The target is rat serine protease inhibitor Kazal-type 6: QGGQDKRGWITRSEGRFPGKGVLRHRLFQINCGEFRDPKVFCTRESDPLCGSDGQTYGNKCAFCKALEKSSGKINLKHRGKC

The starting binder is an antibody Fv: VH: QVQLQESGPGLVKPSETLSLTCTVSGFSVSDNELHWVRQAPGKGLEWLGVIYHGRKTIYNTPFTSRLTISVDTSKNQFSLKLSSVTAADTAVYYCAREDFMIILHWGQGTLVTVSS VL: EIVLTQSPDFQSVTPKEKVTITCRASQSVDFLLHWYQQKPDQSPKLLIKWADTLESGIPSRFSGSGSGTDFTLTINSLEAEDAATYYCQQSSSYPLTFGQGTKLEIK

Predicted complex (target, then binder):
């Protein structure tokens, strides 16, 4: 969630022009980028994510590795701890 | 089912190399972060190091010159070698598997005694 | 290196009582703090992950709280089987570190 009054830009969860459902689906998907490579070494910075499996992942890297190991069956439920 | 089992000599002479093997099942050593942790008798847990995906290693600072962690993918095993041991290296040695930043699966541990 | 300091080192407790164990980190580990139980001659067993999340199969009398530098493990209504040594462990930075341990015994 944005923590303060952000007069300078519009949040991406608002103002969608293609069908709302399609934009919401794509905006809620996580882009794993380089973390899809199972050989990428994860740093340990805290950026908690809650998976659809009910597990908290310490950061994006850990979540993305779980997503790849599950063959895409784990999805992002929300940011932050479960 | 994930399982890890340590094996190796229980007695090692001072100045020699302590060598242990962890045999795993239920996962591949080349796709996981694999740790060694030890515990001196009556003492707490001490993290030794990790091998990431069979190649990258990170060692606890006091061990950087003496510790080698490696994998043997053909046998689905990973190992620990600790050179120049002293009595201070007497401990129960555990191999362990990390699951998403948490050390979750542990072997049973094997006691290694360093004695003349 | 992040030093984890547990308190107390040892506690003798009566069954059914509430037990509180603390863990203080020398610098913030955010929520990346986990608790393990170790019974004599056994491997450590994960109890609490991410400061406050109970691991599957662990009795609900165990709970965790805290973030940053100050963390607490609570056992509500101690059972005899809870006699063990408890360790906190941080996964925020290498080297990974454990607290020195808290040994609980039954009176």
């Amino acid at each position: 969630q944005g923590g303060q009054d952000k007069r300078g830009w519009i949040t991406r969860s608002e103002g969608r022009f293609p069908g709302k459902g399609v934009l919401r689906h794509r905006l809620f998907q996580i882009n794993c980028g380089e973390f899809r490579d199972p050989k990428v070494f994860c740093t340990r910075e805290s950026d908690p994510l809650c998976g659809s499996d009910g597990q908290t992942y310490g950061n994006k890297c850990a979540f993305c590795k779980a997503l790849e190991k599950s063959s895409g069956k784990i999805n992002l439920k929300h940011r932050g701890k479960c | 089912q994930v399982q890890l089992q340590e094996s190796g000599p229980g007695l090692v002479k001072p100045s020699e190399t302590l060598s242990l093997t962890c045999t795993v099942s239920g996962f591949s050593v080349s796709d996981n972060e694999l740790h060694w942790v030890r515990q001196a008798p009556g003492k707490g847990l001490e993290w030794l190091g990790v091998i990431y995906h069979g190649r990258k290693t990170i060692y606890n600072t006091p061990f950087t010159s003496r510790l080698t962690i490696s994998v043997d993918t053909s046998k689905n095993q990973f190992s620990l070698k600790l050179s120049s041991v002293t009595a201070a290296d007497t401990a129960v040695y555990y191999c362990a598997r990390e699951d998403f930043m948490i050390i979750l699966h542990w072997g049973q541990g094997t006691l290694v005694t360093v004695s003349s | 290196e992040i030093v984890l300091t547990q308190s107390p080192d040892f506690q003798s407790v009566t069954p059914k009582e509430k037990v509180t164990i603390t863990c203080r980190a020398s610098q913030s580990v955010d929520f990346l703090l986990h608790w393990y139980q170790q019974k004599p001659d056994q491997s450590p067993k994960l109890l609490i992950k991410w400061a406050d999340t109970l691991e599957s199969g662990i009795p609900s009398r165990f709970s965790g709280s805290g973030s940053g530098t100050d963390f607490t493990l609570t056992i509500n209504s101690l059972e005899a089987e809870d006699a063990a040594t408890y360790y906190c462990q941080q996964s925020s930075s290498y080297p990974l570190t454990f607290g020195q341990g808290t040994k609980l015994e039954i009176k």

Numbering is sequential along each chain, and binder residues are marked heavy or light. The structures here are predicted, and every change in binding is a model's assessment of them, with nothing measured.

The site is largely loop. Target R44 forms salt bridges with heavy E33 and E98 and lies against heavy M101, light Y94 and light L96. Heavy CDR2 meets target P38 to F41, heavy CDR3 reaches the target helix bearing A62, K65, A66 and K69, and the light chain covers target S46, P48, T56 and K81. Each design is built on the best so far, called the reference, and compared with it.

We begin with W to H at light position 50, where tryptophan rests on target T56 and G58 and hydrogen-bonds to the T56 backbone. Of the two, the better predicted binder is the variant, which becomes the reference. Histidine still touches T56, and its backbone bonds to target K81. A smaller side chain may fit more easily here.

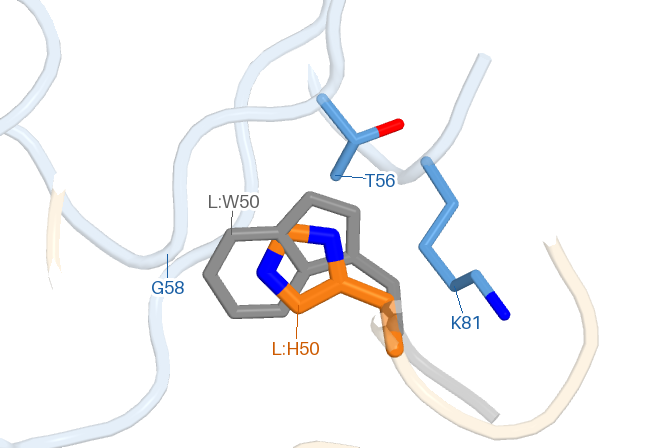
Light W50 (old, gray) and H50 (new, orange) appear beside target T56, G58 and K81 (blue). Each close-up shows one of several predicted models, with close polar atoms joined by dashes; the text follows the consensus of the predictions, so the two can differ.

Next come Y to M at heavy position 52 and E to W at heavy position 98. The tyrosine lies against target F41, and the glutamate pairs with target R44. The computed verdict is strongly destabilizing for binding, and no reliable pose emerges. Replacing the arginine's charge partner with a bulky ring is a plausible cause, though neither substitution is isolated.

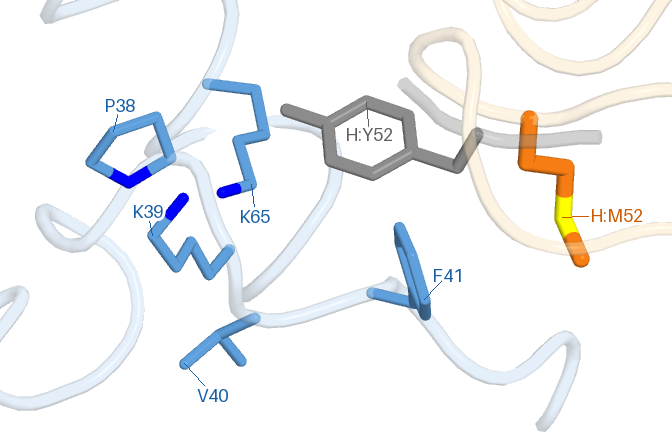
Y to M at heavy position 52 is shown near target V40, F41 and K65.

Now take K to V at heavy position 56, which contacts target F41, with S to D at light position 92, which grazes target R44. The predicted call is far worse. The binder cannot be placed with confidence, so contacts cannot tell us which change is responsible.

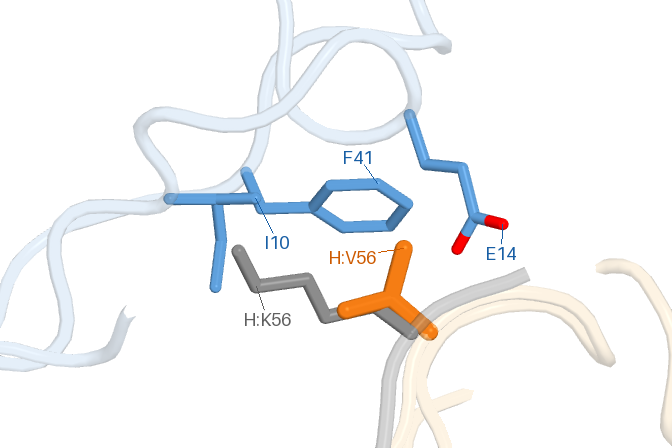
K to V at heavy position 56 is shown near target I10, E14 and F41, with the old binder overlaid on the new pose.

R to T at heavy position 55 replaces an arginine that has no lasting target contact. No appreciable effect on affinity is expected. Threonine touches target K39 and bonds to its backbone, but heavy I58 leaves target F41 and light K49 loses its bond to target Q55. The gains and losses may cancel.

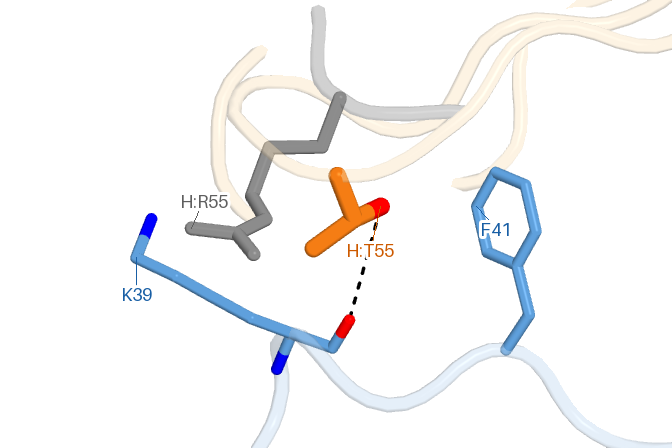
R to T at heavy position 55 appears with target K39 and F41.

Consider E to D at heavy position 98 with M to S at heavy position 101. The glutamate pairs with target R44, while the methionine lies across target R44, G58 and A62 and bonds to R44 through its backbone. Against the reference, predicted binding is weaker. The salt bridge and backbone bond survive, but serine lacks methionine's packing, which may explain the decline.

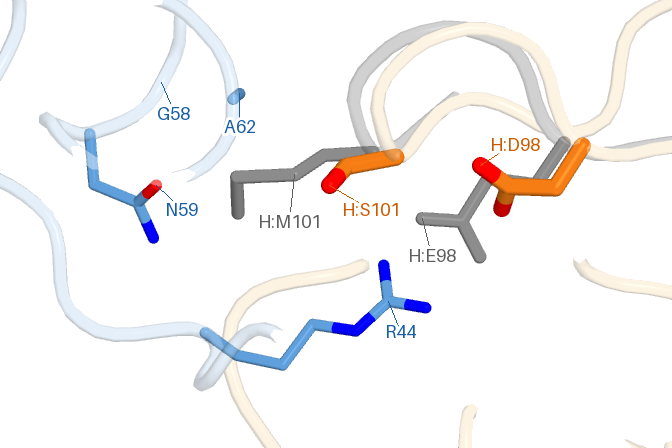
Heavy D98 and S101 replace E98 and M101 beside target R44, G58 and A62.

Another design combines F to D at light position 31 with S to N at light position 93. The phenylalanine spans target S46, P48, T56, G58 and K81, while the serine only brushes target R44. The reference is by far the better predicted binder. The variant has no dependable pose, plausibly because a small acid cannot replace a broad nonpolar ring.

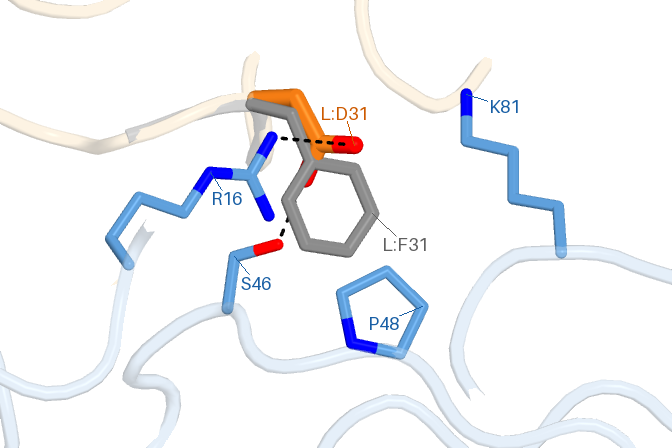
F to D at light position 31 appears near target S46, P48 and K81, with the old binder superimposed on the new pose.

D to L at heavy position 31 and S to L at light position 92 replace residues that scarcely reach target K69 and R44, respectively. The modelled verdict is neutral. Heavy L31 meets target P38 and heavy D99 gains a salt bridge with target K69, while light L92 stays marginal. Added contacts need not improve a design.

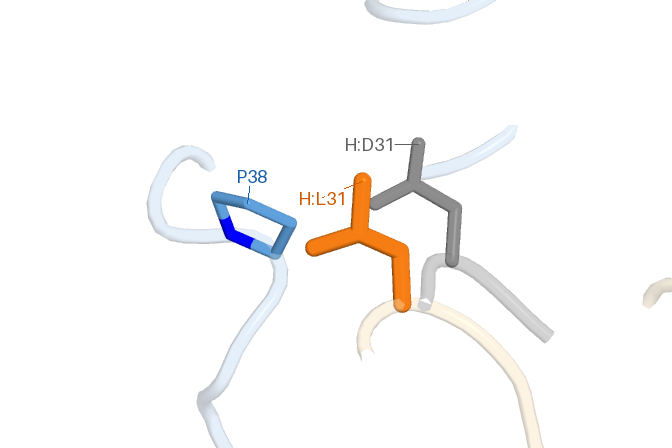
D to L at heavy position 31 is drawn with target P38.

H to L at light position 50 replaces the histidine that touches target T56 and bonds through its backbone to target K81. The prediction shows essentially no difference. Leucine keeps both interactions, suggesting that moderate size matters more here than histidine's particular chemistry.

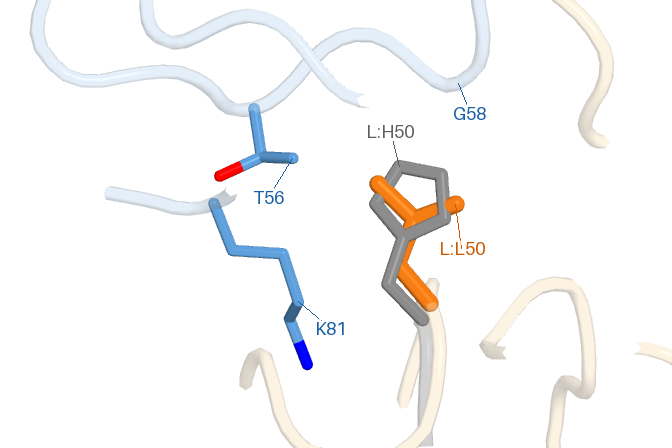
H to L at light position 50 appears beside target T56, G58 and K81.

F to S at light position 31 removes the ring covering target S46, P48, T56, G58 and K81. The expected effect on affinity is severely detrimental, and no trustworthy pose remains. This substitution stands alone, so it implicates the phenylalanine directly, probably through its broad packing.

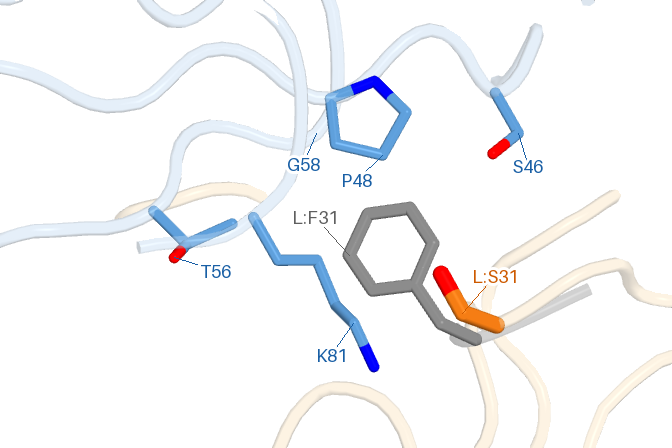
F to S at light position 31 is shown among target S46, P48, T56 and K81.

Now pair M to W at heavy position 101 with Y to D at light position 94. The methionine covers target R44, G58 and A62, and the tyrosine contacts target F41 and R44, hydrogen-bonding to the latter. Predicted binding is far weaker than the reference's, with the pose uncertain. Together the changes probably disrupt the enclosure around R44.

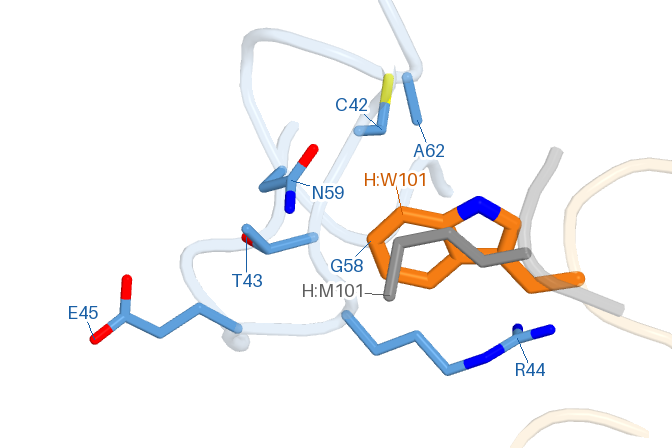
M to W at heavy position 101 appears with target R44, G58, N59 and A62.

R to Q at heavy position 97 accompanies F to W at heavy position 100. The arginine sits near the similarly charged target K69, and the phenylalanine rests on target Y57, K65, A66 and K69. The computed call is worse. Glutamine makes no steady contact, and tryptophan leaves the helix to touch target Q55 and Y57, bonding to Y57. Lost packing, along with heavy M101's lost backbone bond to target R44, may outweigh any relief of repulsion.

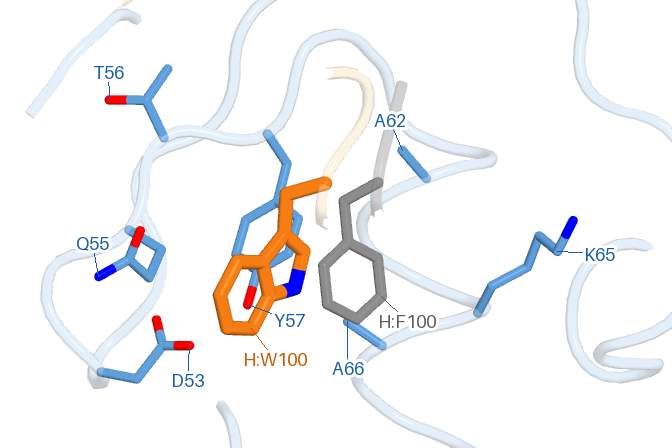
F to W at heavy position 100 is drawn with target Q55, Y57, K65 and A66.

E to D at heavy position 98 returns with F to G at heavy position 100, altering a charge partner of target R44 and the ring between target Y57 and the helix. The predicted verdict is strongly destabilizing, with no convincing pose. Since aspartate keeps the salt bridge in an earlier design, glycine's missing side chain and added flexibility are the likelier causes.

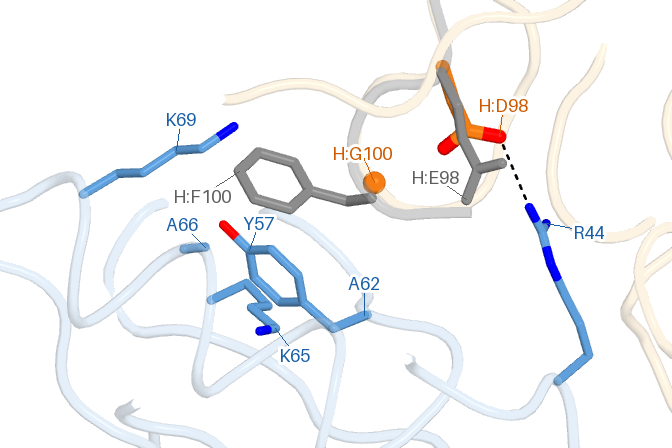
Heavy D98 and G100 replace E98 and F100 near target R44, Y57, K65 and K69.

Next are F to K at heavy position 100 and M to W at heavy position 101, where the old residues together cover target R44, Y57, G58 and the helix. Neither variant nor reference is predicted to be clearly the better binder. The pose shifts, putting lysine against target Q55 and Y57 and tryptophan against target R44, G58, N59 and A62. This rearrangement may be what accommodates the larger ring.

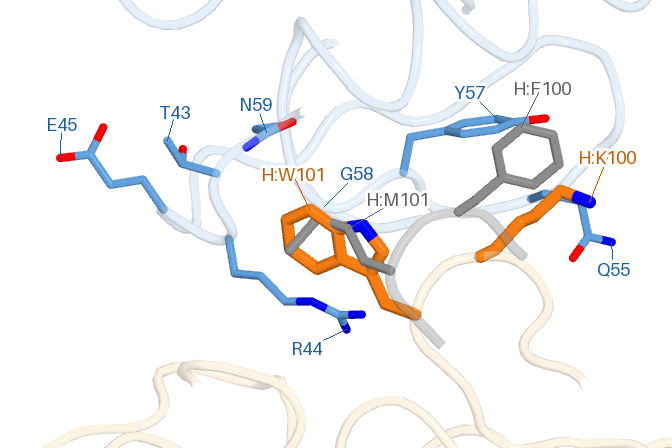
Heavy K100 and W101 replace F100 and M101 near target R44, Q55, Y57 and N59.

F to Y at heavy position 100 adds a hydroxyl to the ring touching target Y57, K65, A66 and K69. No real effect on affinity is expected. Tyrosine retains all but the K69 contact, so a ring of similar size appears to serve equally well.

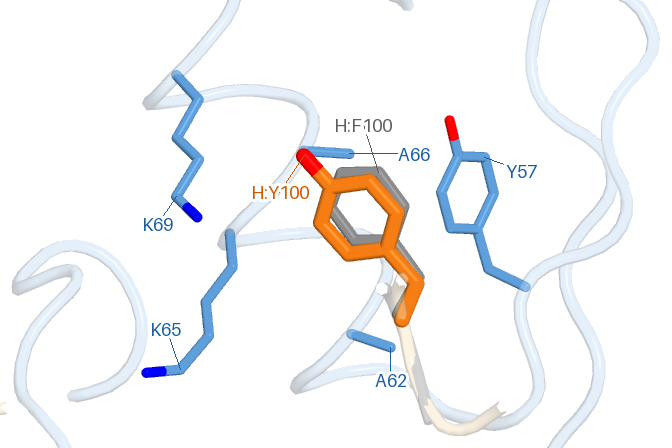
F to Y at heavy position 100 appears with target Y57, K65, A66 and K69.

M to Y at heavy position 101 replaces the flexible chain over target R44, G58 and A62. Modelled binding is weaker than the reference's. Tyrosine keeps that packing and bonds to target N59 and the T43 backbone, but its own backbone no longer bonds to R44, and heavy F100 loses target K69. A rigid ring may fit poorly unless its surroundings adjust.

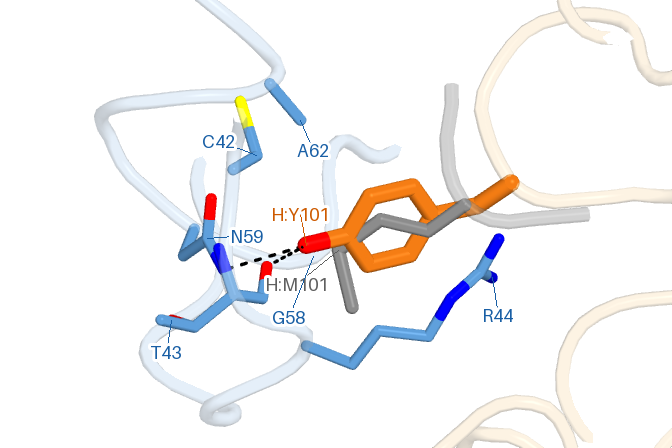
M to Y at heavy position 101 is shown beside target T43, R44, N59 and A62.

S to E at light position 91 changes a residue whose backbone bonds to target R44. The computed verdict is neutral. Glutamate forms a salt bridge with R44 instead, perhaps adding little because heavy E98 already offsets that charge.

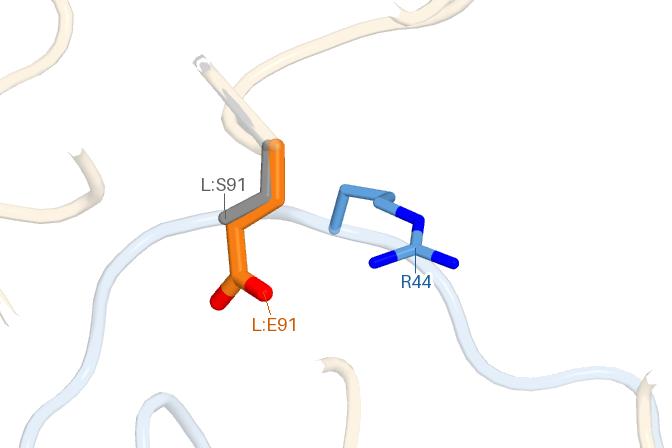
S to E at light position 91 is drawn with target R44.

S to Y at light position 93 enlarges a residue that only skims target R44. The predicted call is slightly worse. Tyrosine finds no consistent partner, and the contacts do not explain the small decline.

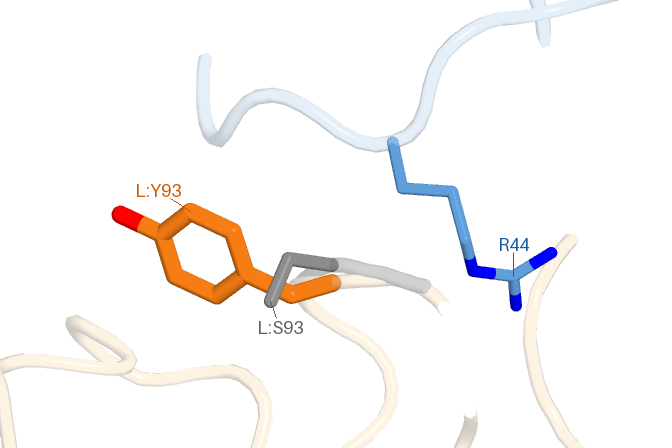
S to Y at light position 93 appears with target R44.

Consider H to W at heavy position 53 with S to A at light position 91. In the reference, the histidine has no stable contact, and the serine's backbone bonds to target R44. The expected effect on affinity is beneficial, and both substitutions enter the reference. Tryptophan lies against target P38, K65 and K69, alanine keeps the backbone bond, and heavy Y52 gains bonds to the target backbone at V40 and C42. A large ring plausibly suits proline and the nonpolar stems of lysines, although the credit cannot be divided between the substitutions.

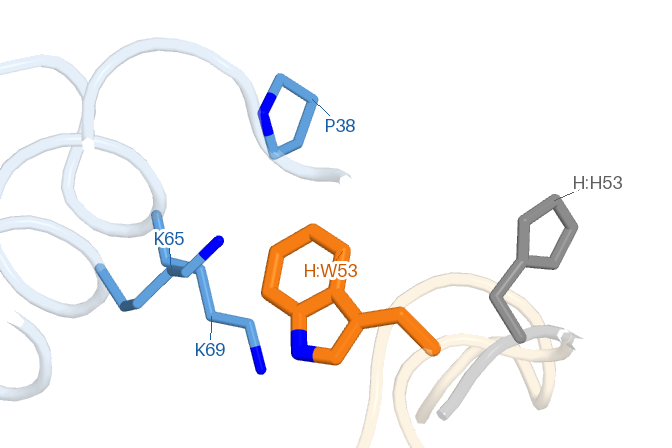
H to W at heavy position 53 is shown with target P38, K65 and K69.

S to N at light position 92 lengthens a side chain that hardly reaches target R44. Predicted binding is slightly stronger, and this design becomes the reference. Asparagine bonds to the R44 backbone, probably because its amide reaches farther than serine's hydroxyl.

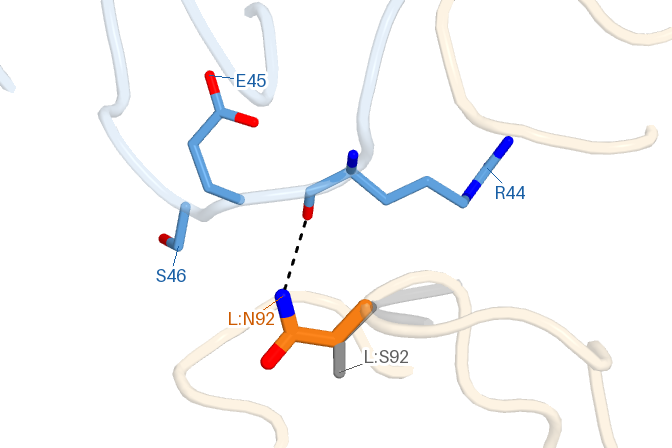
S to N at light position 92 appears beside target R44, E45 and S46.

The best design overall carries heavy W53 with light H50, A91 and N92. It is predicted to bind far better than the start, with moderate confidence in the modelled interface: VH: QVQLQESGPGLVKPSETLSLTCTVSGFSVSDNELHWVRQAPGKGLEWLGVIYWGRKTIYNTPFTSRLTISVDTSKNQFSLKLSSVTAADTAVYYCAREDFMIILHWGQGTLVTVSS VL: EIVLTQSPDFQSVTPKEKVTITCRASQSVDFLLHWYQQKPDQSPKLLIKHADTLESGIPSRFSGSGSGTDFTLTINSLEAEDAATYYCQQANSYPLTFGQGTKLEIK

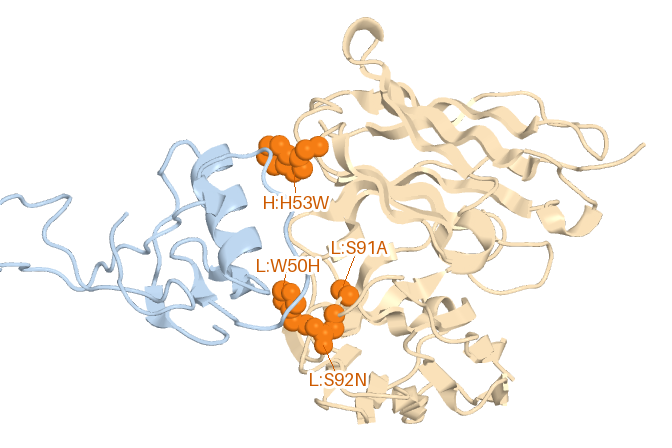
The final complex shows the target in pale blue, the binder in pale orange and the side chains that differ from the start as orange spheres.

The predictions favor a binder that surrounds target R44 with an acid at heavy 98, a flexible nonpolar methionine at heavy 101 and a tyrosine at light 94, supported by hydrogen bonds from the light 91 backbone and an asparagine at light 92. They also favor aromatic packing around this center: phenylalanine at light 31 over target P48 and T56, phenylalanine or tyrosine at heavy 100 between target Y57 and the helix, tyrosine at heavy 52 against target F41, and tryptophan at heavy 53, accompanied by light A91. Light 50 does better with histidine or leucine than with tryptophan. The preferences at heavy 52, 53 and 98 and light 94 rest on paired substitutions and are less certain.

The same predictions argue against a small polar residue at light 31, a lone change to tyrosine at heavy 101, and combinations that strip away the heavy CDR3 packing or the partners of target R44. They favor adding contacts while keeping this core intact.